The starting design was a helical minibinder of 94 residues, set against a cupin type-2 domain-containing protein from Actinomycetota.

Target sequence: MNNIFNEKDIEKKIFDDRWVRFAFGSQGKSKTKNLNLGITEFKKNKMSLTHKHDIDEALYILYGKGTVKIGNRSHKVKTGDFIYVPRGTDHTMITDCESDLKIFFIFSGEITIDH

Starting design: MKKVKVSPKLLAVYEEFKEMYEKYVKGEASADEAVEFARRKLRELPEDFFDLLEKAGLVKSREEFQRLLEGDSEADKKDMEFNFMAIYHLLKAQ

Modelled complex:
Amino acid sequence: MNNIFNEKDIEKKIFDDRWVRFAFGSQGKSKTKNLNLGITEFKKNKMSLTHKHDIDEALYILYGKGTVKIGNRSHKVKTGDFIYVPRGTDHTMITDCESDLKIFFIFSGEITIDH
Amino acid sequence: MKKVKVSPKLLAVYEEFKEMYEKYVKGEASADEAVEFARRKLRELPEDFFDLLEKAGLVKSREEFQRLLEGDSEADKKDMEFNFMAIYHLLKAQ
């Protein structure tokens, strides 16, 4: 297992609205069972699809600003903000028109067992 | 669903949303002006906008939709402001 590495060493997975670098987890540069985390950067002037996960998610805004809808309420977010999205909660992100939005994300360390 | 369907009536208002959105992001229109504009459009085509927002996962009930139209709290207005932006992006994606 590689215990230490820079984000630049992680392959970007490219999506229409963002890229993702998985540091730890099943898709991580280091494969871990109890930690699922990485970084993502959303393109400016975009809206993400509304989605939810069966696992809790925490976010920390590394750079930029935007607006996030979590459940039925909307919140402006910016550099330095922590965000918690409980499992089963719909969420949607709209990025600022002039700023990309870079985020450190964590999914809870408990992995849904395949059954 | 990969793509949210937009009715022909909603496509017809895209240019008005684009114009307001451009003013809004440049600071030439306030958040209150954007909210007021969006509420006016939602009242003109309530069923079309409800269907759009529900299919996009942004509104779960008629009660939530009514709150977008009428809510007076700062939180309610922020929710409408968010949906103003979301509508622009949904219409633009067509």

The binder's fifth helix lay across the target's strands. Its Phe82 rested among the target's Thr67, Val68, Lys69, Ser74, Thr92 and Ile94, with Asp79 engaging target Arg73 and Ser74 on one side and His89 and Leu90 meeting target Met47 on the other. The first and fourth helices and the loop following the third added further contacts. All structures and binding outcomes here were computed, and none was measured.

The first candidate, F82Y, added a hydroxyl to that central ring. Relative to the starting design, it was predicted to disfavor complex formation. Tyr82 hydrogen-bonded to target Thr92 and the backbone of Met93, but binder Ala56 and Leu90 lost their contacts. Accommodating the hydroxyl may have shifted the binder at a net cost.

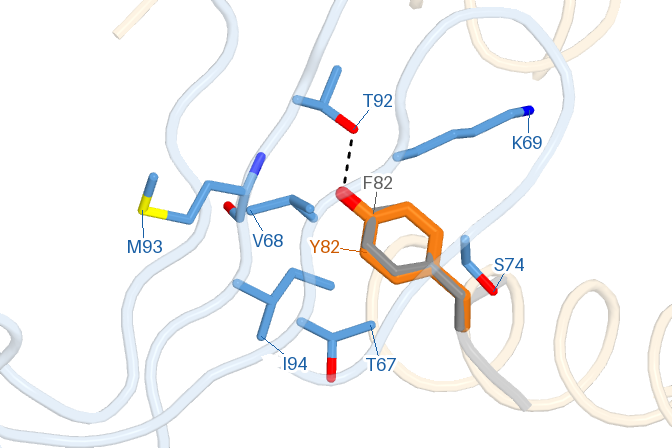
F82Y near target Thr92, Met93 and Ile94, with the old side chain gray, the new one orange and target residues blue. Each close-up shows one of several predicted models, with close polar atoms joined by dashes; the text counts only contacts that most of the models share.

In V25A+G57R+M85R, the original valine packed against target Cys97, the glycine grazed Thr50, and the methionine grazed Thr67 and Ile94. Predicted binding increased, and this became the best design so far. Ala25 still met Cys97, while Arg57 packed on Thr50 and formed a salt bridge with target Asp90. Arg85 lay against Ile94 and hydrogen-bonded to the backbone of target Thr95. Arginine offers both a packing surface and a charged tip, which may explain the gain, although no single mutation could be credited.

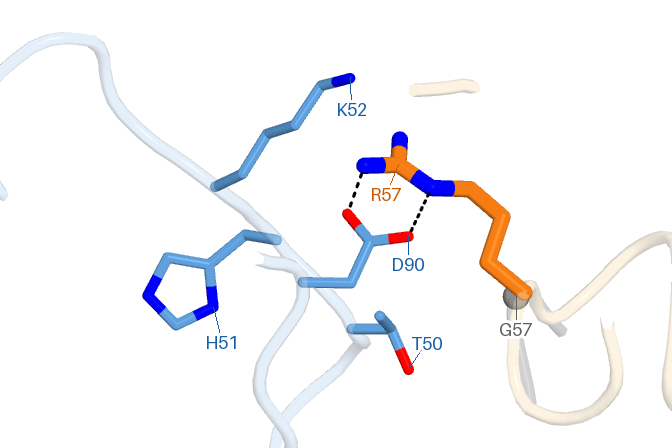
G57R beside target Thr50 and Asp90.

D79M+F82M+H89Y replaced the aspartate paired with target Arg73, the central ring, and the histidine lying against target Asn45, Lys46 and Met47. Against the best design so far, modelled binding was far weaker. No reliable pose emerged, plausibly because methionine supplies neither aspartate's charge nor phenylalanine's flat face.

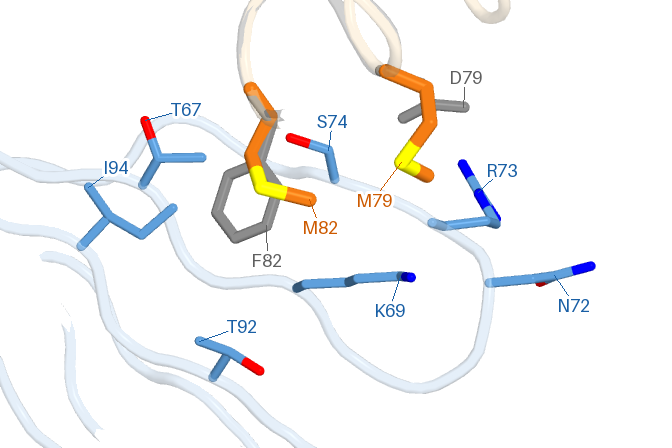
F82M and D79M with target Lys69, Arg73, Ser74 and Ile94.

R57Q+E64L+D79G changed the binder's salt-bridge partners for target Asp90, Lys69 and Arg73, respectively. The computed verdict was a large loss. Gln57 kept its packing on target Thr50 and Leu64 met Asn72, but Gly79 scarcely reached Ser74. The salt bridges disappeared, as did the one from binder Asp76 to Arg73, suggesting that the remaining packing could not replace charge pairing.

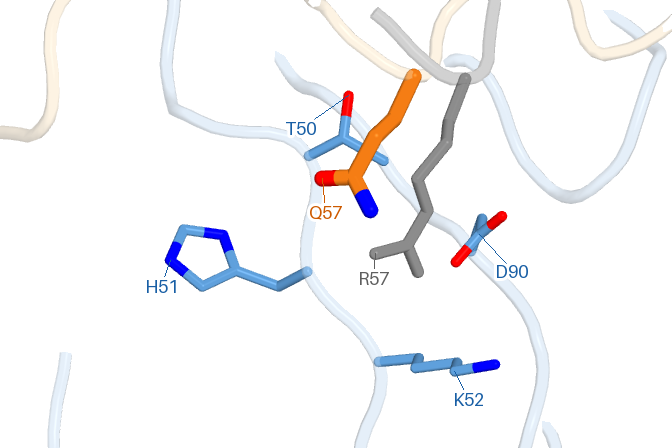
R57Q near target Thr50 and Asp90.

R57Y+F82V+N83W altered the arginine paired with target Asp90, the central ring, and an asparagine that brushed target Lys69. In the prediction, it hurt binding severely, and the binder could not be placed with confidence. Valine may have been too small for the ring's site, though the other mutations could also have contributed.

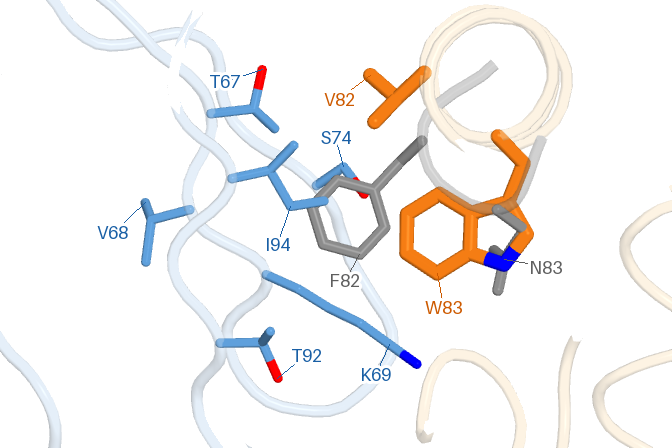
F82V and N83W near target Thr67, Lys69 and Ile94.

R57F+L58V+F82V changed the same arginine and ring along with binder Leu58, which packed on target Thr92 and made a backbone hydrogen bond to Lys69. The result was expected to be a much weaker binder, again without a trustworthy pose. Like the preceding candidate, it had given up both the loop's positive charge and the central aromatic group, a likely shared cause.

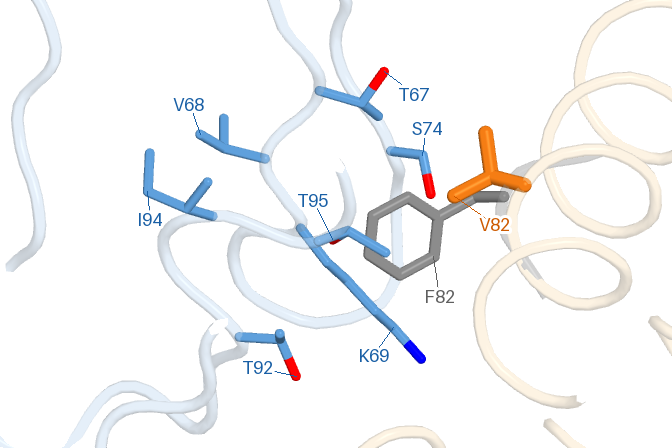
F82V among target Thr67, Lys69, Thr92 and Ile94.

A56L+K78M+F82W involved the central ring and the binder residues whose backbone hydrogen bonds reached target Thr50 and Ser74. Predicted complex formation was essentially unaffected, so the mutations were not kept. Leu56 only skimmed Thr50, while Met78 packed on target Lys76. Trp82 preserved the ring's packing and hydrogen-bonded to the backbone of target Thr67. The site apparently had room for a larger aromatic, although gains and losses may have cancelled.

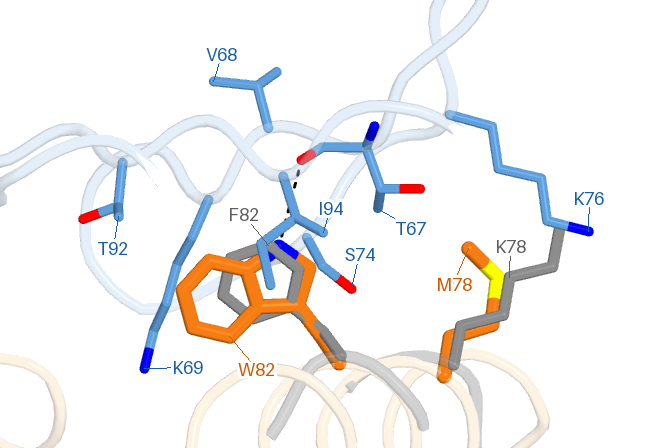
F82W and K78M with target Thr67, Ser74, Lys76 and Ile94.

In R57Q+L58D+L90R, the outgoing residues contacted target Thr50 and Asp90, Lys69 and Thr92, and Met47, respectively. Computed binding decreased sharply. Arg90 still packed on Met47, but Gln57 lacked the salt bridge, Asp58 no longer packed on Thr92, and binder Ala56 lost its hydrogen bond. The loop had probably loosened its hold.

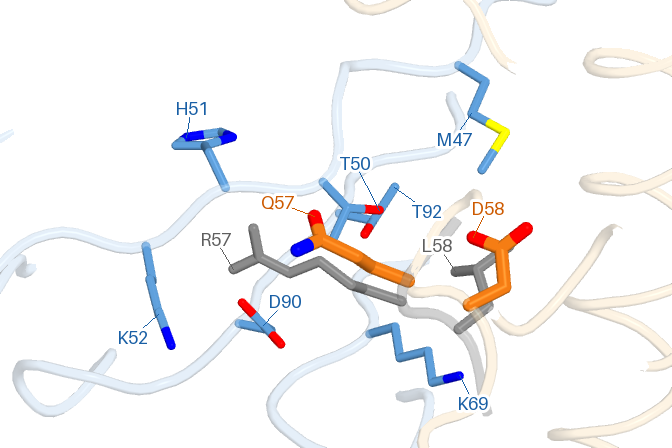
R57Q and L58D near target Thr50, Lys69, Asp90 and Thr92.

M1S+A12G+K60S combined two positions that made no steady target contact with a lysine that formed a salt bridge to target Asp90. Modelled binding was stronger, making this the best design so far. None of the new residues touched the target consistently, so the contacts did not explain the improvement. With binder Arg57 also paired to Asp90, the lysine may simply have been dispensable.

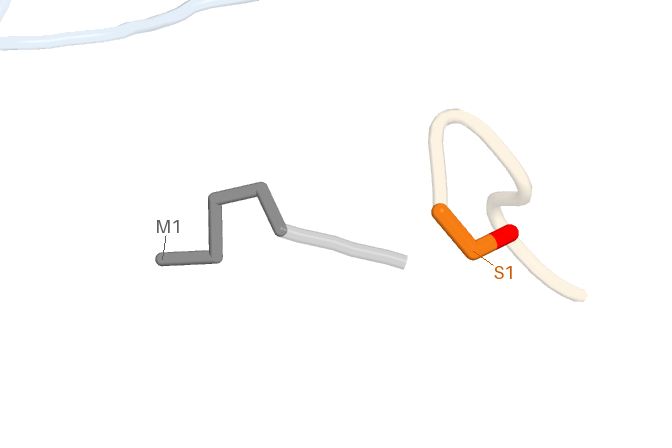
M1S, with the old binder laid onto the new pose and no target residue close enough to draw.

Y21K+E64R+R67E changed a tyrosine that packed on and hydrogen-bonded to target Asn45, the glutamate paired with target Lys69, and an arginine close to the like charge of target Arg73. The predicted verdict was a loss. Lys21 kept the hydrogen bond without the packing, and Glu67 made no steady contact. Arg64 reached target Asn72 but gave up the salt bridge and approached Arg73. Repulsion removed at one position had apparently returned at another.

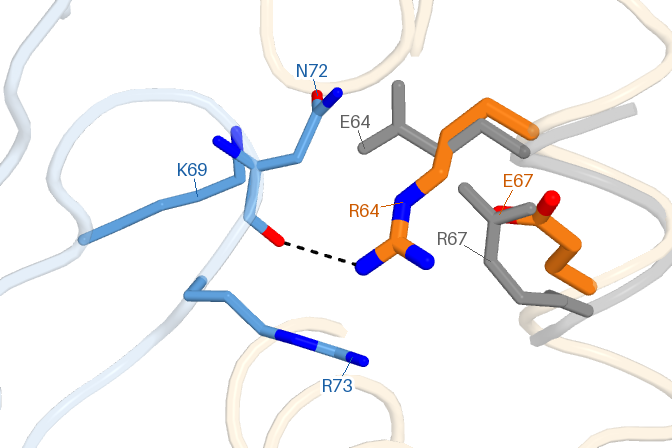
E64R and R67E near target Lys69, Asn72 and Arg73.

M80A+R85M+L90I replaced a methionine with no steady contact, the arginine on target Ile94 and Thr95, and the leucine on target Met47. It seemed not to matter for predicted binding and was set aside. Met85 and Ile90 retained the packing, the hydrogen bond to Thr95 vanished, and binder Glu81 gained a salt bridge to target Lys76. That hydrogen bond therefore appeared to be replaceable.

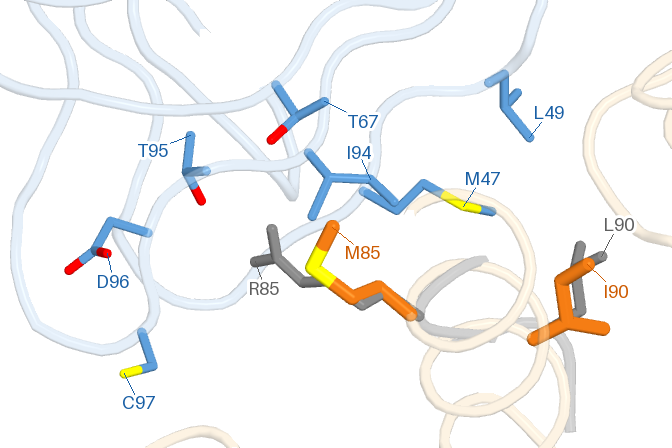
R85M and L90I with target Met47, Ile94 and Thr95.

L58I+D79H+A86D changed the leucine on target Thr92, the aspartate on Arg73 and Ser74, and an alanine packed against Met47. This left a far weaker binder in the prediction, with no dependable pose. Removing the acid that faced an arginine and placing one beside a nonpolar methionine could both have been costly.

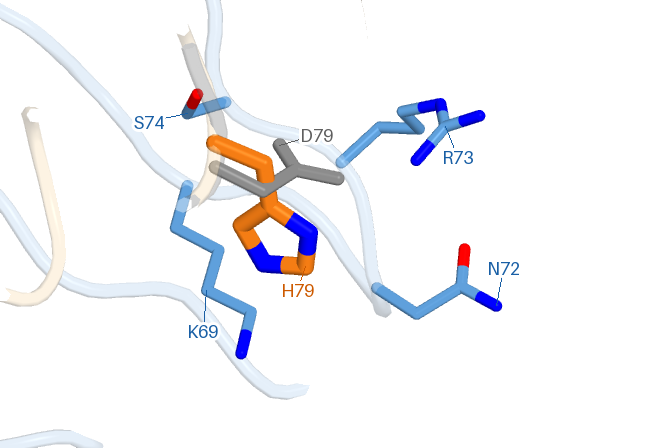
D79H near target Arg73 and Ser74, with the variant laid onto the earlier design's pose.

K78L replaced a lysine whose contact was a backbone hydrogen bond to target Ser74. It was predicted to favor complex formation and became the best design so far. Leu78 packed on Ser74 and target Lys76, although binder Ala75 and Ala86 lost their packing. Leucine probably suited the hydrocarbon stem of Lys76 without bringing a like charge near it. Methionine had made a similar contact earlier, where accompanying mutations may have masked any benefit.

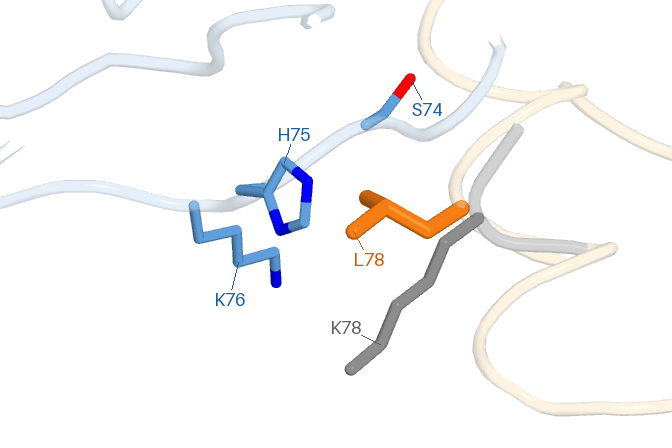
K78L beside target Ser74, His75 and Lys76.

E15G+E22D+E44Q altered binder glutamates that had no steady contact with the target. Computed binding showed no appreciable change, and the mutations were not adopted. The replacements also stayed clear of the interface, which probably explained their lack of effect.

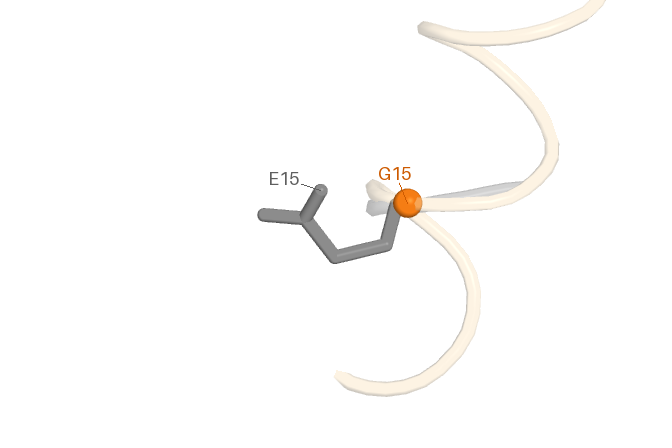
E15G, with no target residue close enough to draw.

R57Q+D79H+F82T changed the partners of target Asp90 and Arg73 together with the central ring. Modelled binding was much weaker than for the best design so far. His79 and Thr82 both hydrogen-bonded to target Ser74, but the salt bridges to Asp90 and Arg73 were gone, and Thr82 no longer reached target Lys69, Thr92 or Ile94. New hydrogen bonds seemed a poor exchange for charge pairing and broad packing.

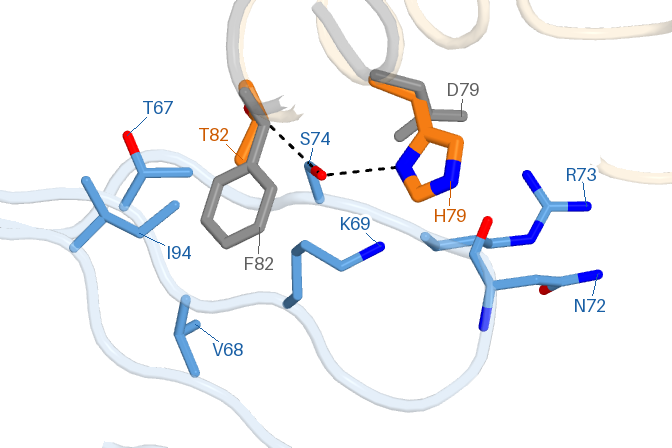
F82T and D79H with target Thr67, Lys69, Arg73 and Ser74.

E36A removed a glutamate in the second helix that made no steady target contact. The computed verdict was neutral, and the mutation was not retained. Ala36 likewise made none, consistent with a position outside the interface.

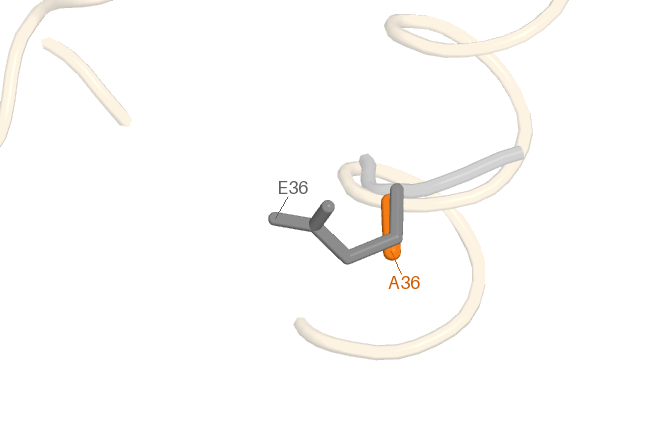
E36A, with no target residue near enough to show.

The best design overall carried M1S+A12G+V25A+G57R+K60S+K78L+M85R. It had a confidently modelled interface and was predicted to bind far better than the starting design.

Final design: SKKVKVSPKLLGVYEEFKEMYEKYAKGEASADEAVEFARRKLRELPEDFFDLLEKARLVSSREEFQRLLEGDSEADKLDMEFNFRAIYHLLKAQ

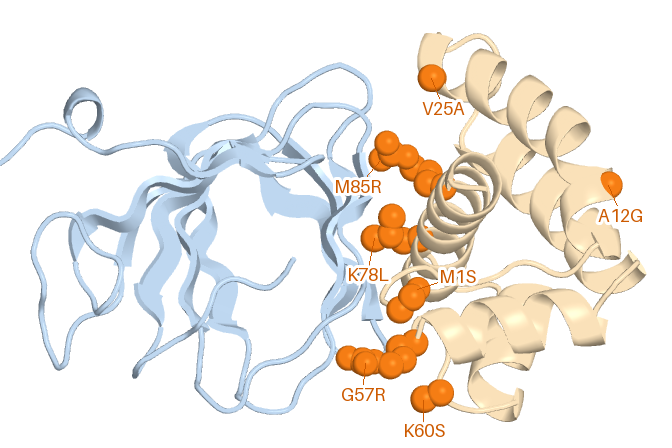
The whole final complex, with the target pale blue, the binder pale orange and side chains that differ from the start as orange spheres.

For this target, the predictions favored an aromatic ring at binder position 82, covering target Thr67, Lys69, Ser74, Thr92 and Ile94. Phenylalanine served well, and tryptophan was tolerated in combination. Around it, they favored complementary charges, with binder Asp76 and Asp79 facing target Arg73, Glu64 facing Lys69, and Arg57 facing Asp90. Every candidate that replaced Arg57, Asp79 or Phe82 with a residue lacking its charge or ring fared far worse, though always alongside other mutations.

The clearest single gain came from leucine at binder position 78, against target Ser74 and Lys76. The preferred design also kept Leu58 on target Thr92, Tyr21 on Asn45, and His89 and Leu90 on Met47, while position 85 accepted either arginine or methionine against Ile94. The predictions argued against tyrosine or a nonaromatic residue at binder position 82, a positive charge at position 64, and trading salt bridges or packing for extra hydrogen bonds.